Antibody mutations against a Marsarchaeota GINS domain protein

The target is a GINS subunit domain-containing protein from Candidatus Marsarchaeota, possibly a single domain of it. Its site is mostly helical and mixes aromatic side chains with charges of both signs.

Target sequence: MTEKIKRFLLQILDDEKRVFEILEGGFRAVTPEAIEMWVKERVSLLPPSLKKLYFENEELAPLTKRVLMRYQGLIEYYLANPENTLRRLCEANPENAKLVLKEPYKGYILNELKSAYEYIKRFLGSES

Starting antibody Fv: VH: EVTLKESGPALVKPTQTLTLTCTFSGFSFNTRPEEIGWIRQPPGKALEWLANIRGSDTKLYNPSLKNRLTISKDTSKNQVVLTMTNMDPVDTATYYCARRNKSFGDVWGQGTMVTVSS VL: DIQMTQSPSSLSASVGDRVTITCLASEDLYIDLAWYQQKPGKAPKLLIYALEDLYSGVPSRFSGSGSGTDYTLTISSLQPEDFATYYCQQDLDYPYTFGGGTKVEIK

Here is the predicted structure of the unmutated complex.
């Protein structure tokens, strides 16, 4: 368990493309429910889960914090380029563009990214 | 076994400065992302968070009280100290120190009652 | 500041009853919510952290749930030792605020 989690965290730090692949991997389905589940699991709940891991696992705590810092920077980059970000999320299945690039899902995805950014900012601010 | 114990005066006069000491044992404060914090509870009222300090010396204060609070540590003595200035009768409460491990207070001291009156 | 509104402020129940206590937060807490039990003259004891995780040694009759701004502590079958005051606390942002408490009394 700890070793699998460590490898996952190191992949995030070592490869900018792998963090993006984590965001992309679930967008193969074209239903509204699949998009909502993907956003919840990969965007909305990932930072809180990493914060929990930070406190629960002393060995991984420094690495987990570094991953949160990396993810915050990536989300900031994504939010600076929102149309490009949404388009890239659709690369694995272009049919998703019919939902992802239109409201309400466009706003939903961007708002959840913004919420994740603010979550990490609050946590890292309490750590400084 | 992890333990925390609060110590300090039971009675303080208005305008005086309160100094409380939390003496802890049974864990390493300087090798984990653990915090020790202070929480107070006026008689019959809800809990109020005051301040936290980490082994790294990171400090957080309740913004409504930040100008009155100072938190510090002496890890060689296993102590965390809270100082609160300009005490008032409304500050009468039981003061607890607690360890935060898993984001929340998992081990609490027994508390110390501080009465502020002339 | 994140406001925590706890309800009811008190309730009466019998041993064996299912008890539900609610916390409403002024914003989404994700999983950054804990529940504490406090008996008179004693320090609070952690029951549940990270929304749903039982703290070590806490009986399985206690459970936490919720999403968005609505959070619930449930005691599935109230025992004599469960008569106490219960508090929620958010750990999303400082000041780390508590709910006002729910006193569970013998009916």
């Amino acid at each position: 368990m700890t070793e699998k989690i460590k490898r996952f965290l190191l992949q995030i730090l070592d490869d900018e493309k792998r963090v993006f692949e984590i965001l992309e991997g679930g967008f193969r389905a074209v239903t509204p429910e699949a998009i909502e589940m993907w956003v919840k699991e990969r965007v909305s709940l990932l930072p809180p889960s990493l914060k929990k891991l930070y406190f629960e696992n002393e060995e991984l705590a420094p690495l987990t914090k570094r991953v949160l810092m990396r993810y915050q920077g990536l989300i900031e980059y994504y939010l600076a380029n929102p149309e490009n970000t949404l388009r890239r999320l659709c690369e694995a299945n272009p049919e998703n563009a019919k939902l992802v690039l239109k409201e309400p899902y466009k706003g939903y995805i961007l708002n959840e990214l913004k919420s994740a950014y603010e979550y990490i900012k609050r946590f890292l601010g309490s750590e400084s | 076994e992890v333990t925390l114990k609060e110590s300090g005066p039971a009675l303080v006069k208005p305008t005086q400065t309160l100094t409380l000491t939390c003496t802890f044992s049974g864990f390493s404060f300087n090798t984990r992302p653990e915090e020790i914090g202070w929480i107070r509870q006026p008689p019959g009222k809800a809990l109020e968070w005051l301040a936290n300090i980490r082994g790294s010396d990171t400090k957080l204060y309740n913004p409504s009280l930040k100008n009155r609070l100072t938190i510090s540590k002496d890890t060689s003595k296993n102590q965390v100290v809270l100082t609160m200035t300009n005490m008032d009768p409304v500050d009468t409460a039981t003061y607890y120190c607690a360890r935060r491990n898993k984001s929340f207070g998992d081990v609490w001291g027994q508390g110390t009652m501080v009465t502020v009156s002339s | 500041d994140i406001q925590m509104t706890q309800s009811p402020s008190s309730l009466s129940a019998s041993v064996g009853d299912r008890v539900t206590i609610t916390c409403l937060a002024s914003e989404d807490l994700y999983i950054d919510l804990a529940w504490y039990q406090q008996k008179p003259g004693k320090a609070p004891k952690l029951l549940i952290y990270a929304l749903e995780d039982l703290y070590s040694g806490v009986p399985s009759r206690f459970s936490g749930s919720g999403s968005g701004t609505d959070y619930t502590l449930t005691i599935s079958s109230l025992q004599p030792e469960d008569f106490a005051t219960y508090y929620c606390q958010q750990d999303l942002d400082y000041p780390y605020t508590f709910g006002g408490g729910t006193k569970v009394e013998i009916k």

Every structure and binding effect described here is a computational prediction, not a measurement. Numbering is sequential along each chain. Binder residues carry VH or VL, and unprefixed residues are the target's. Each step mutates the running best, initially the starting design.

Step 1 changes VH Ser103 to Thr, VL Tyr30 to Trp and VL Asp32 to Tyr. The serine touches Phe55, the tyrosine lies against Pro48 and Tyr119, and the aspartate pairs with Lys51 and hydrogen-bonds to Tyr119. Predicted affinity falls sharply, and no reliable pose emerges. Bulky rings may crowd this patch while costing Lys51 a charged partner.

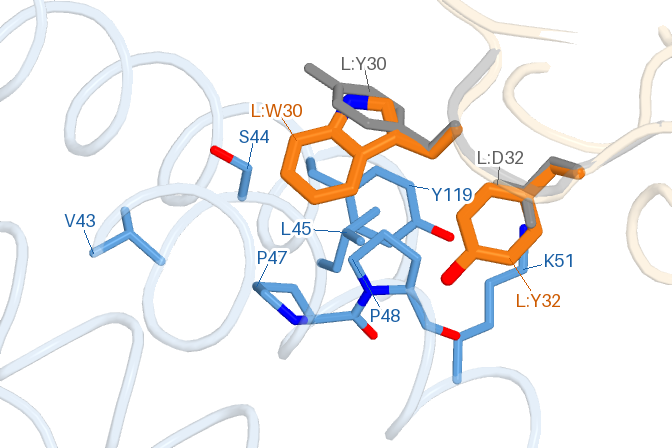
VL Asp32 to Tyr and VL Tyr30 to Trp near Pro48, Lys51 and Tyr119, with old side chains gray, new ones orange and target residues blue. In every panel, a dashed line is a polar contact in that particular model; the text goes by what most predictions agree on, which may be fewer bonds.

Step 2 changes VH Arg32 to Phe, VH Pro33 to Lys, VH Arg54 to Asn and VL Leu92 to Asp. The arginines pair with Glu58 and Glu127 respectively, the proline meets Tyr54 and Ala61, and the leucine meets Tyr119. The target is expected to be bound far worse than by the running best. The binder cannot be placed with confidence, perhaps because two salt bridges go together.

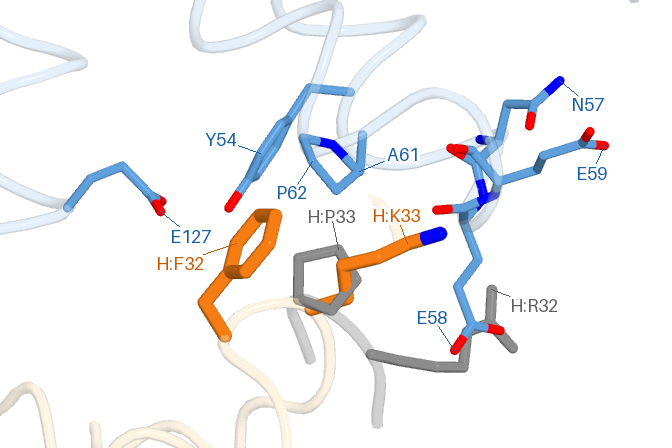
VH Arg32 to Phe and VH Pro33 to Lys near Tyr54, Glu58 and Ala61.

Step 3 changes VH Arg32 to Tyr, VH Pro33 to Arg and VL Tyr30 to Lys. The arginine pairs with Glu58, the proline touches Tyr54 and Ala61, and the tyrosine touches Pro48 and Tyr119. The predicted result is tighter binding, and all three mutations carry forward. VH Tyr32 meets Pro62, VL Lys30 keeps the tyrosine's contacts, and VH Arg33 lies along Tyr54, Phe55 and Glu58, hydrogen-bonding to the Phe55 backbone. That longer reach may help, though no mutation is isolated.

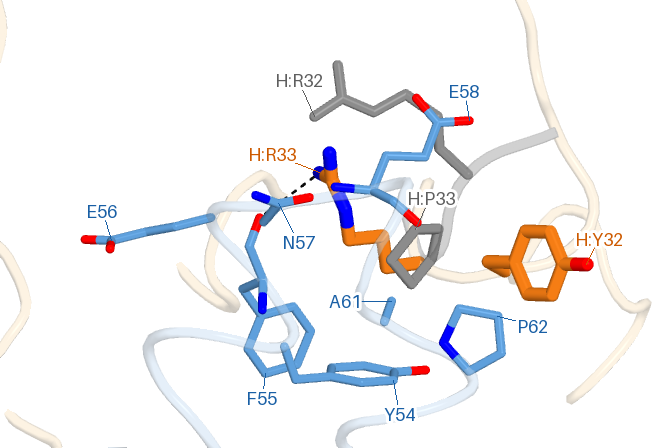
VH Pro33 to Arg and VH Arg32 to Tyr near Tyr54, Phe55, Glu58 and Pro62.

Step 4 changes VH Arg54 to Phe, VL Ile31 to Leu, VL Asp32 to Leu and VL Asp91 to Thr. The arginine contacts Phe55 and Glu127, the isoleucine contacts Pro48 and Lys52, and both aspartates pair with Lys51. Relative to the running best, modelled binding deteriorates severely, with no dependable pose. Removing charged partners from Lys51 and Glu127 is a plausible cause.

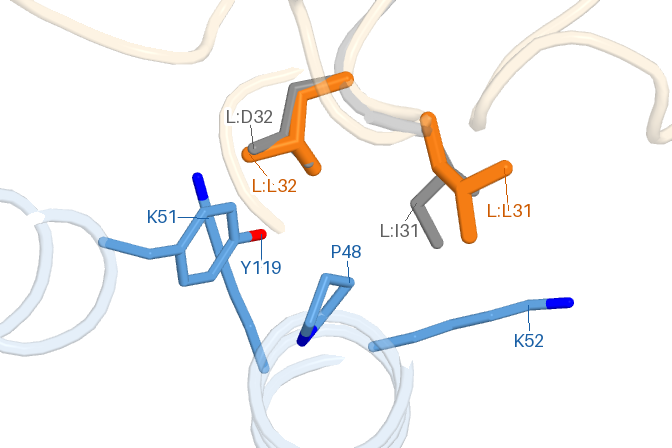
VL Asp32 to Leu and VL Ile31 to Leu near Pro48, Lys51, Lys52 and Tyr119.

Step 5 changes VH Tyr32 to Met, VH Ser103 to Leu, VL Asp32 to Ala and VL Leu92 to Met. The tyrosine touches Pro62, the serine now lacks steady contact, the aspartate holds Lys51 and Tyr119, and the leucine meets Tyr119 and Arg122. The prediction is a large impairment, with the pose unresolved. Alanine cannot make the aspartate's salt bridge or hydrogen bond, which may contribute.

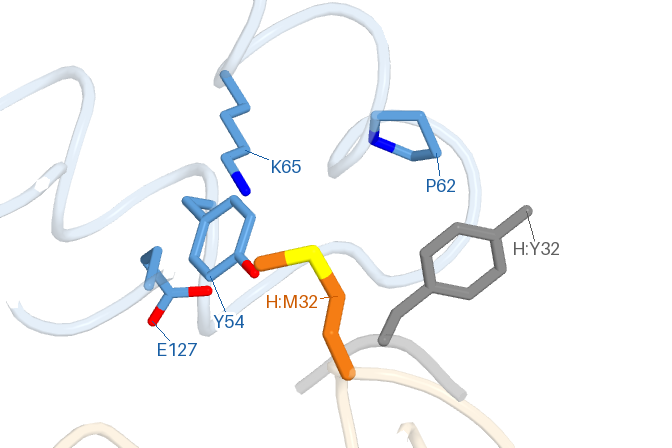
VH Tyr32 to Met near Tyr54, Pro62 and Lys65.

Step 6 changes VH Arg33 to Thr, VH Arg54 to Lys and VL Asp93 to Arg. The first arginine spans Tyr54, Phe55 and Glu58, the second pairs with Glu127, and the aspartate pairs with Arg122. For computed binding, these mutations are very harmful. No pose is trustworthy, but an arginine facing Arg122 probably turns attraction into repulsion.

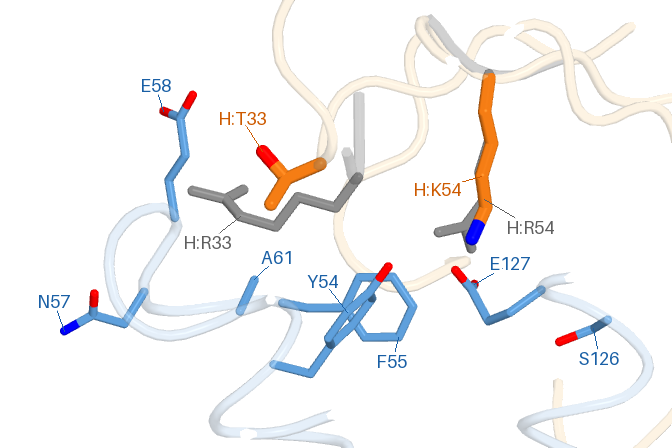
VH Arg33 to Thr and VH Arg54 to Lys near Phe55, Glu58 and Glu127.

Step 7 changes VH Tyr32 to Phe, VH Arg33 to Asn, VH Leu60 to Val and VL Leu92 to Phe. Their existing contacts include Pro62, the Phe55 backbone, Ser126 and Tyr119, respectively. Predicted affinity stays about the same, so nothing is kept. VH Phe32 meets Tyr54 and Lys65, VH Asn33 touches Tyr54 and Phe55, and VL Phe92 adds a backbone hydrogen bond to Arg122. These may offset losses that include the Ser126 contact and the VL Glu27 salt bridge to Arg122.

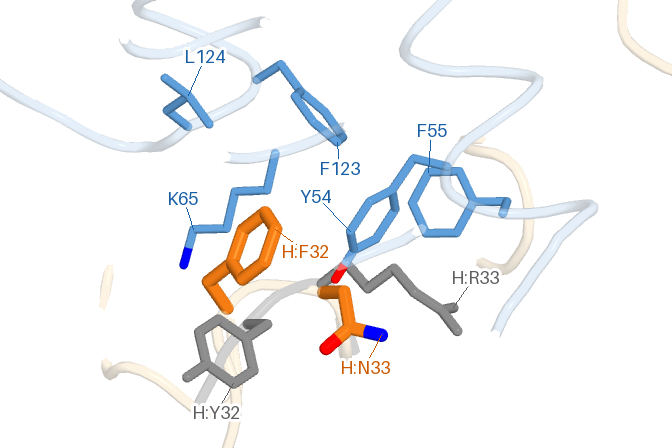
VH Arg33 to Asn and VH Tyr32 to Phe near Tyr54, Phe55 and Lys65.

Step 8 changes VH Arg33 to Ser, VH Ile36 to Val, VH Thr58 to Lys and VL Lys30 to Trp. The arginine spans Tyr54, Phe55 and Glu58, the isoleucine has no steady contact, the threonine grazes the target's C-terminus, and the lysine meets Pro48 and Tyr119. The target is predicted to be bound far worse, in no clear pose. Serine may be too short, or tryptophan too bulky, as suspected in step 1.

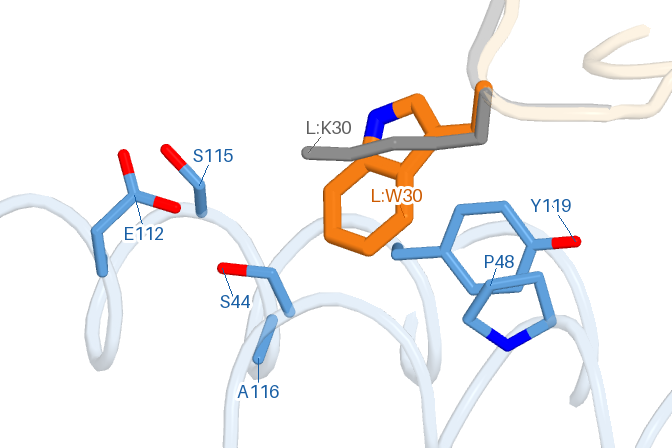
VL Lys30 to Trp near Pro48, Ser115 and Tyr119.

Step 9 changes VH Thr31 to Ser, VH Leu60 to Tyr and VL Tyr96 to Trp. The threonine has no steady contact, the leucine rests on Ser126, and the tyrosine brushes it. The variant is modelled as binding about as tightly and is not kept. VH Tyr60 hydrogen-bonds to the Ser126 backbone, VH Ser31 grazes Glu58, and VL Trp96 loses contact. The added bond may merely replace one to water.

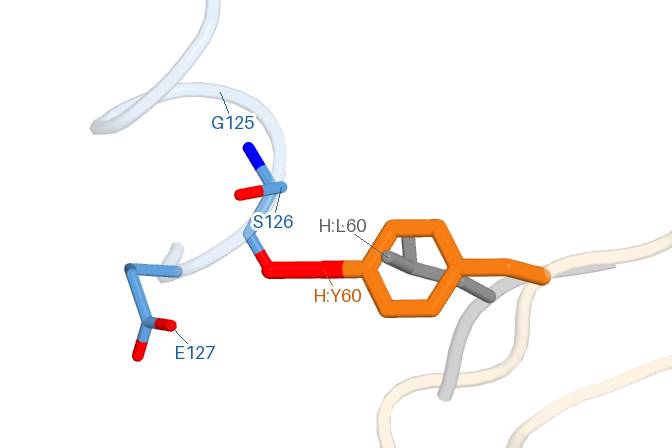
VH Leu60 to Tyr near Gly125, Ser126 and Glu127.

Step 10 changes VH Arg54 to Gly, VH Leu60 to Tyr and VL Glu52 to Lys. The arginine touches Phe55 and pairs with Glu127, the leucine touches Ser126, and the glutamate has no steady contact. Against the running best, computed binding deteriorates. VH Tyr60 bonds to the Ser126 and Glu127 backbones, but VH Gly54 loses contact. Like charges also approach, VH Glu35 near Glu127 and VH Arg100 near Lys51. Since step 9 tolerates the tyrosine, losing the arginine is the likelier cause.

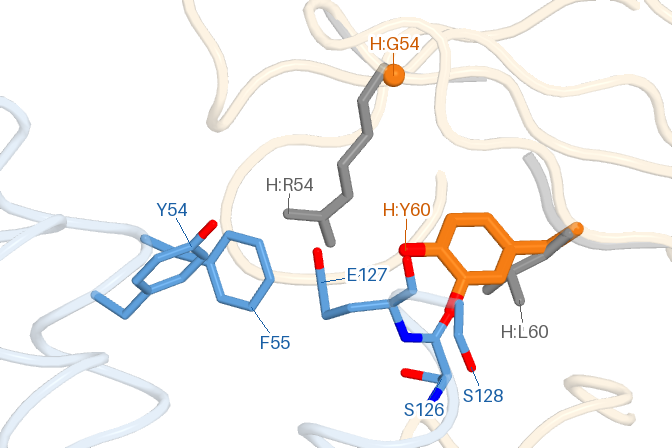
VH Leu60 to Tyr and VH Arg54 to Gly near Phe55, Ser126 and Glu127.

Step 11 changes VH Ser103 to Tyr, VL Asp53 to Ser and VL Leu92 to Phe. The serine lacks steady contact, the aspartate pairs with Lys52 but lies near Glu56, and the leucine meets Tyr119 and Arg122. The prediction is roughly a wash, and the running best stands. VH Tyr103 settles against Lys51 and Phe55, and VL Phe92 again makes a backbone hydrogen bond to Arg122. Lost salt bridges to Lys52 and, from VL Glu27, to Arg122 may cancel these gains.

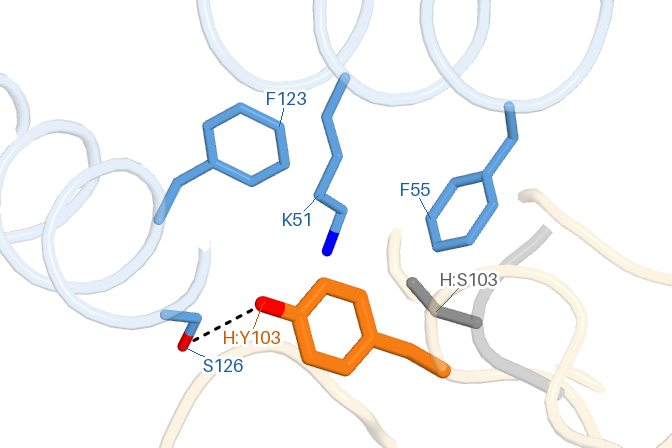
VH Ser103 to Tyr near Lys51, Phe55 and Phe123.

Step 12 changes VH Phe29 to Leu, VH Thr58 to Lys and VH Ser103 to Ala. Only the threonine reaches the target, skimming Ser126, Glu127 and Ser128. For predicted binding the set is beneficial, and it carries forward. VH Lys58 rests on Ser128, and VL Lys30 gains a hydrogen bond to Ser115, while the other two new residues make no steady contact. Lysine may suit the acidic C-terminus, though indirect effects on loop shape are also possible.

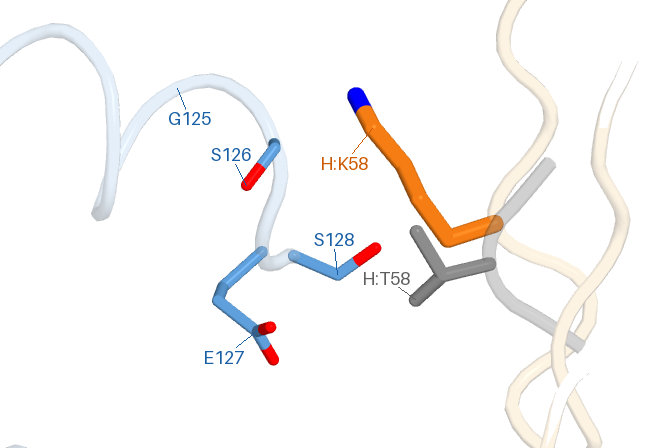
VH Thr58 to Lys near Ser126, Glu127 and Ser128.

Step 13 changes VH Ser56 to Pro, VL Lys30 to Thr, VL Ile31 to His and framework VL Tyr49 to Leu. The serine lacks steady contact, the lysine engages Pro48, Ser115 and Tyr119, the isoleucine meets Pro48 and Lys52, and the tyrosine grazes Glu56. Predicted affinity drops steeply, leaving no credible pose. Packing around Pro48 may be lost, or proline may distort CDR-H2.

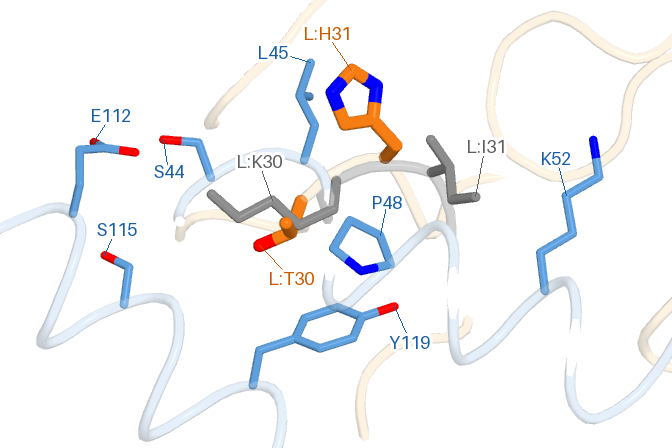
VL Lys30 to Thr and VL Ile31 to His near Pro48, Lys52, Ser115 and Tyr119.

Step 14 changes VH Lys102 to Arg, VL Glu52 to Lys, VL Tyr55 to Phe and VL Tyr96 to Leu. VH Lys102 brushes Phe55 and Glu56, VL Tyr96 brushes Ser126, and the others lack steady contact. The target is expected to be bound better, and all four carry forward. VH Arg102 lies against Phe55 and pairs with Glu127, while VH Tyr32 shifts from Pro62 to Phe55, Glu58 and the Tyr54 backbone. Arginine's flat, charged tip suits a ring beside an acid, which may explain the gain, though the VL mutations could help indirectly.

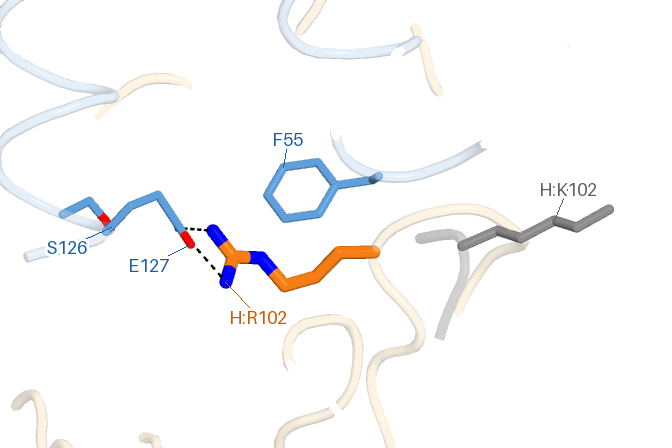
VH Lys102 to Arg near Phe55, Ser126 and Glu127.

Step 15 changes VH Gly55 to Ser, VL Leu33 to Ile, VL Phe55 to Lys and VL Leu96 to Trp. None of the old residues steadily touches the target. The variant is predicted to bind less tightly. VL Trp96 reaches Ser126, but VH Tyr32 slips back to Pro62 and VH Arg33 loses a salt bridge to Glu58. Changes behind the interface may have repositioned the loops.

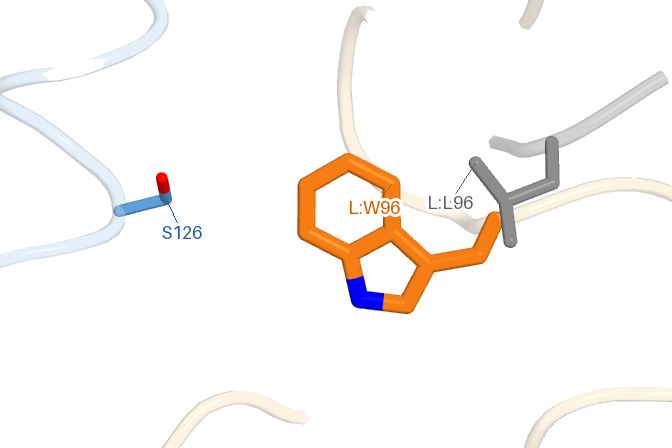
VL Leu96 to Trp near Ser126.

Step 16 changes VH Lys58 to Leu, VL Asp32 to Thr, VL Leu92 to Trp and VL Asp93 to Gln. The lysine bonds to the Gly125 and Ser126 backbones, the aspartates pair with Lys51 and Arg122 respectively, and the leucine meets Tyr119 and Arg122. Relative to the running best, modelled binding deteriorates greatly, and the pose is uncertain. Removing three charged contacts together is the likely reason.

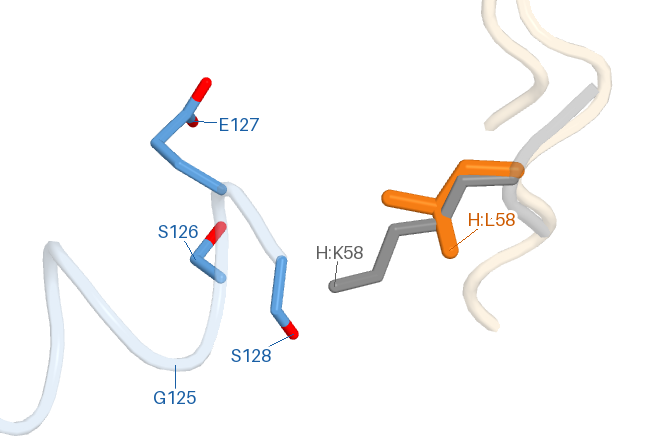
VH Lys58 to Leu near Gly125, Ser126 and Glu127.

The best design overall comes from step 14 and combines the mutations of steps 3, 12 and 14. It is predicted to bind far better than the starting design, with a confidently modelled interface.

Final sequence: VH: EVTLKESGPALVKPTQTLTLTCTFSGFSLNTYREEIGWIRQPPGKALEWLANIRGSDKKLYNPSLKNRLTISKDTSKNQVVLTMTNMDPVDTATYYCARRNRAFGDVWGQGTMVTVSS VL: DIQMTQSPSSLSASVGDRVTITCLASEDLKIDLAWYQQKPGKAPKLLIYALKDLFSGVPSRFSGSGSGTDYTLTISSLQPEDFATYYCQQDLDYPLTFGGGTKVEIK

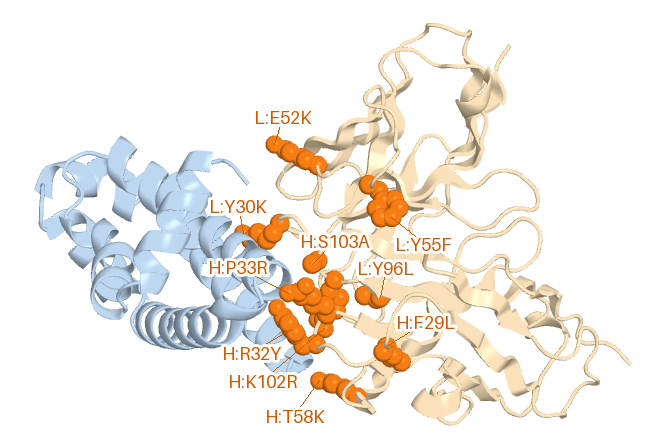
The final complex, with the target pale blue, the binder pale orange and side chains that differ from the start as orange spheres.

The predictions favor acidic VL residues facing the target's basic ones: VL Asp32 at Lys51, VL Asp53 at Lys52, and VL Glu27 and VL Asp93 at Arg122. Around Pro48 and Tyr119 they favor aliphatic packing from VL Ile31, VL Leu92 and the stem of VL Lys30, whose charged tip reaches Glu112 and Ser115. On VH they favor an aromatic ring and long basic side chains: VH Tyr32 and VH Arg33 over Tyr54, Phe55 and Glu58, VH Arg54 and VH Arg102 at Glu127, and VH Lys58 along the neighboring backbone.

The predictions argue against replacing VL Asp32, VL Asp93, VL Ile31 or VH Arg54, and against tryptophan or threonine at VL position 30, since every such variant fares worse. Extra contacts seem to bring little when they cost a salt bridge. Because every step combines mutations, these preferences remain inferences.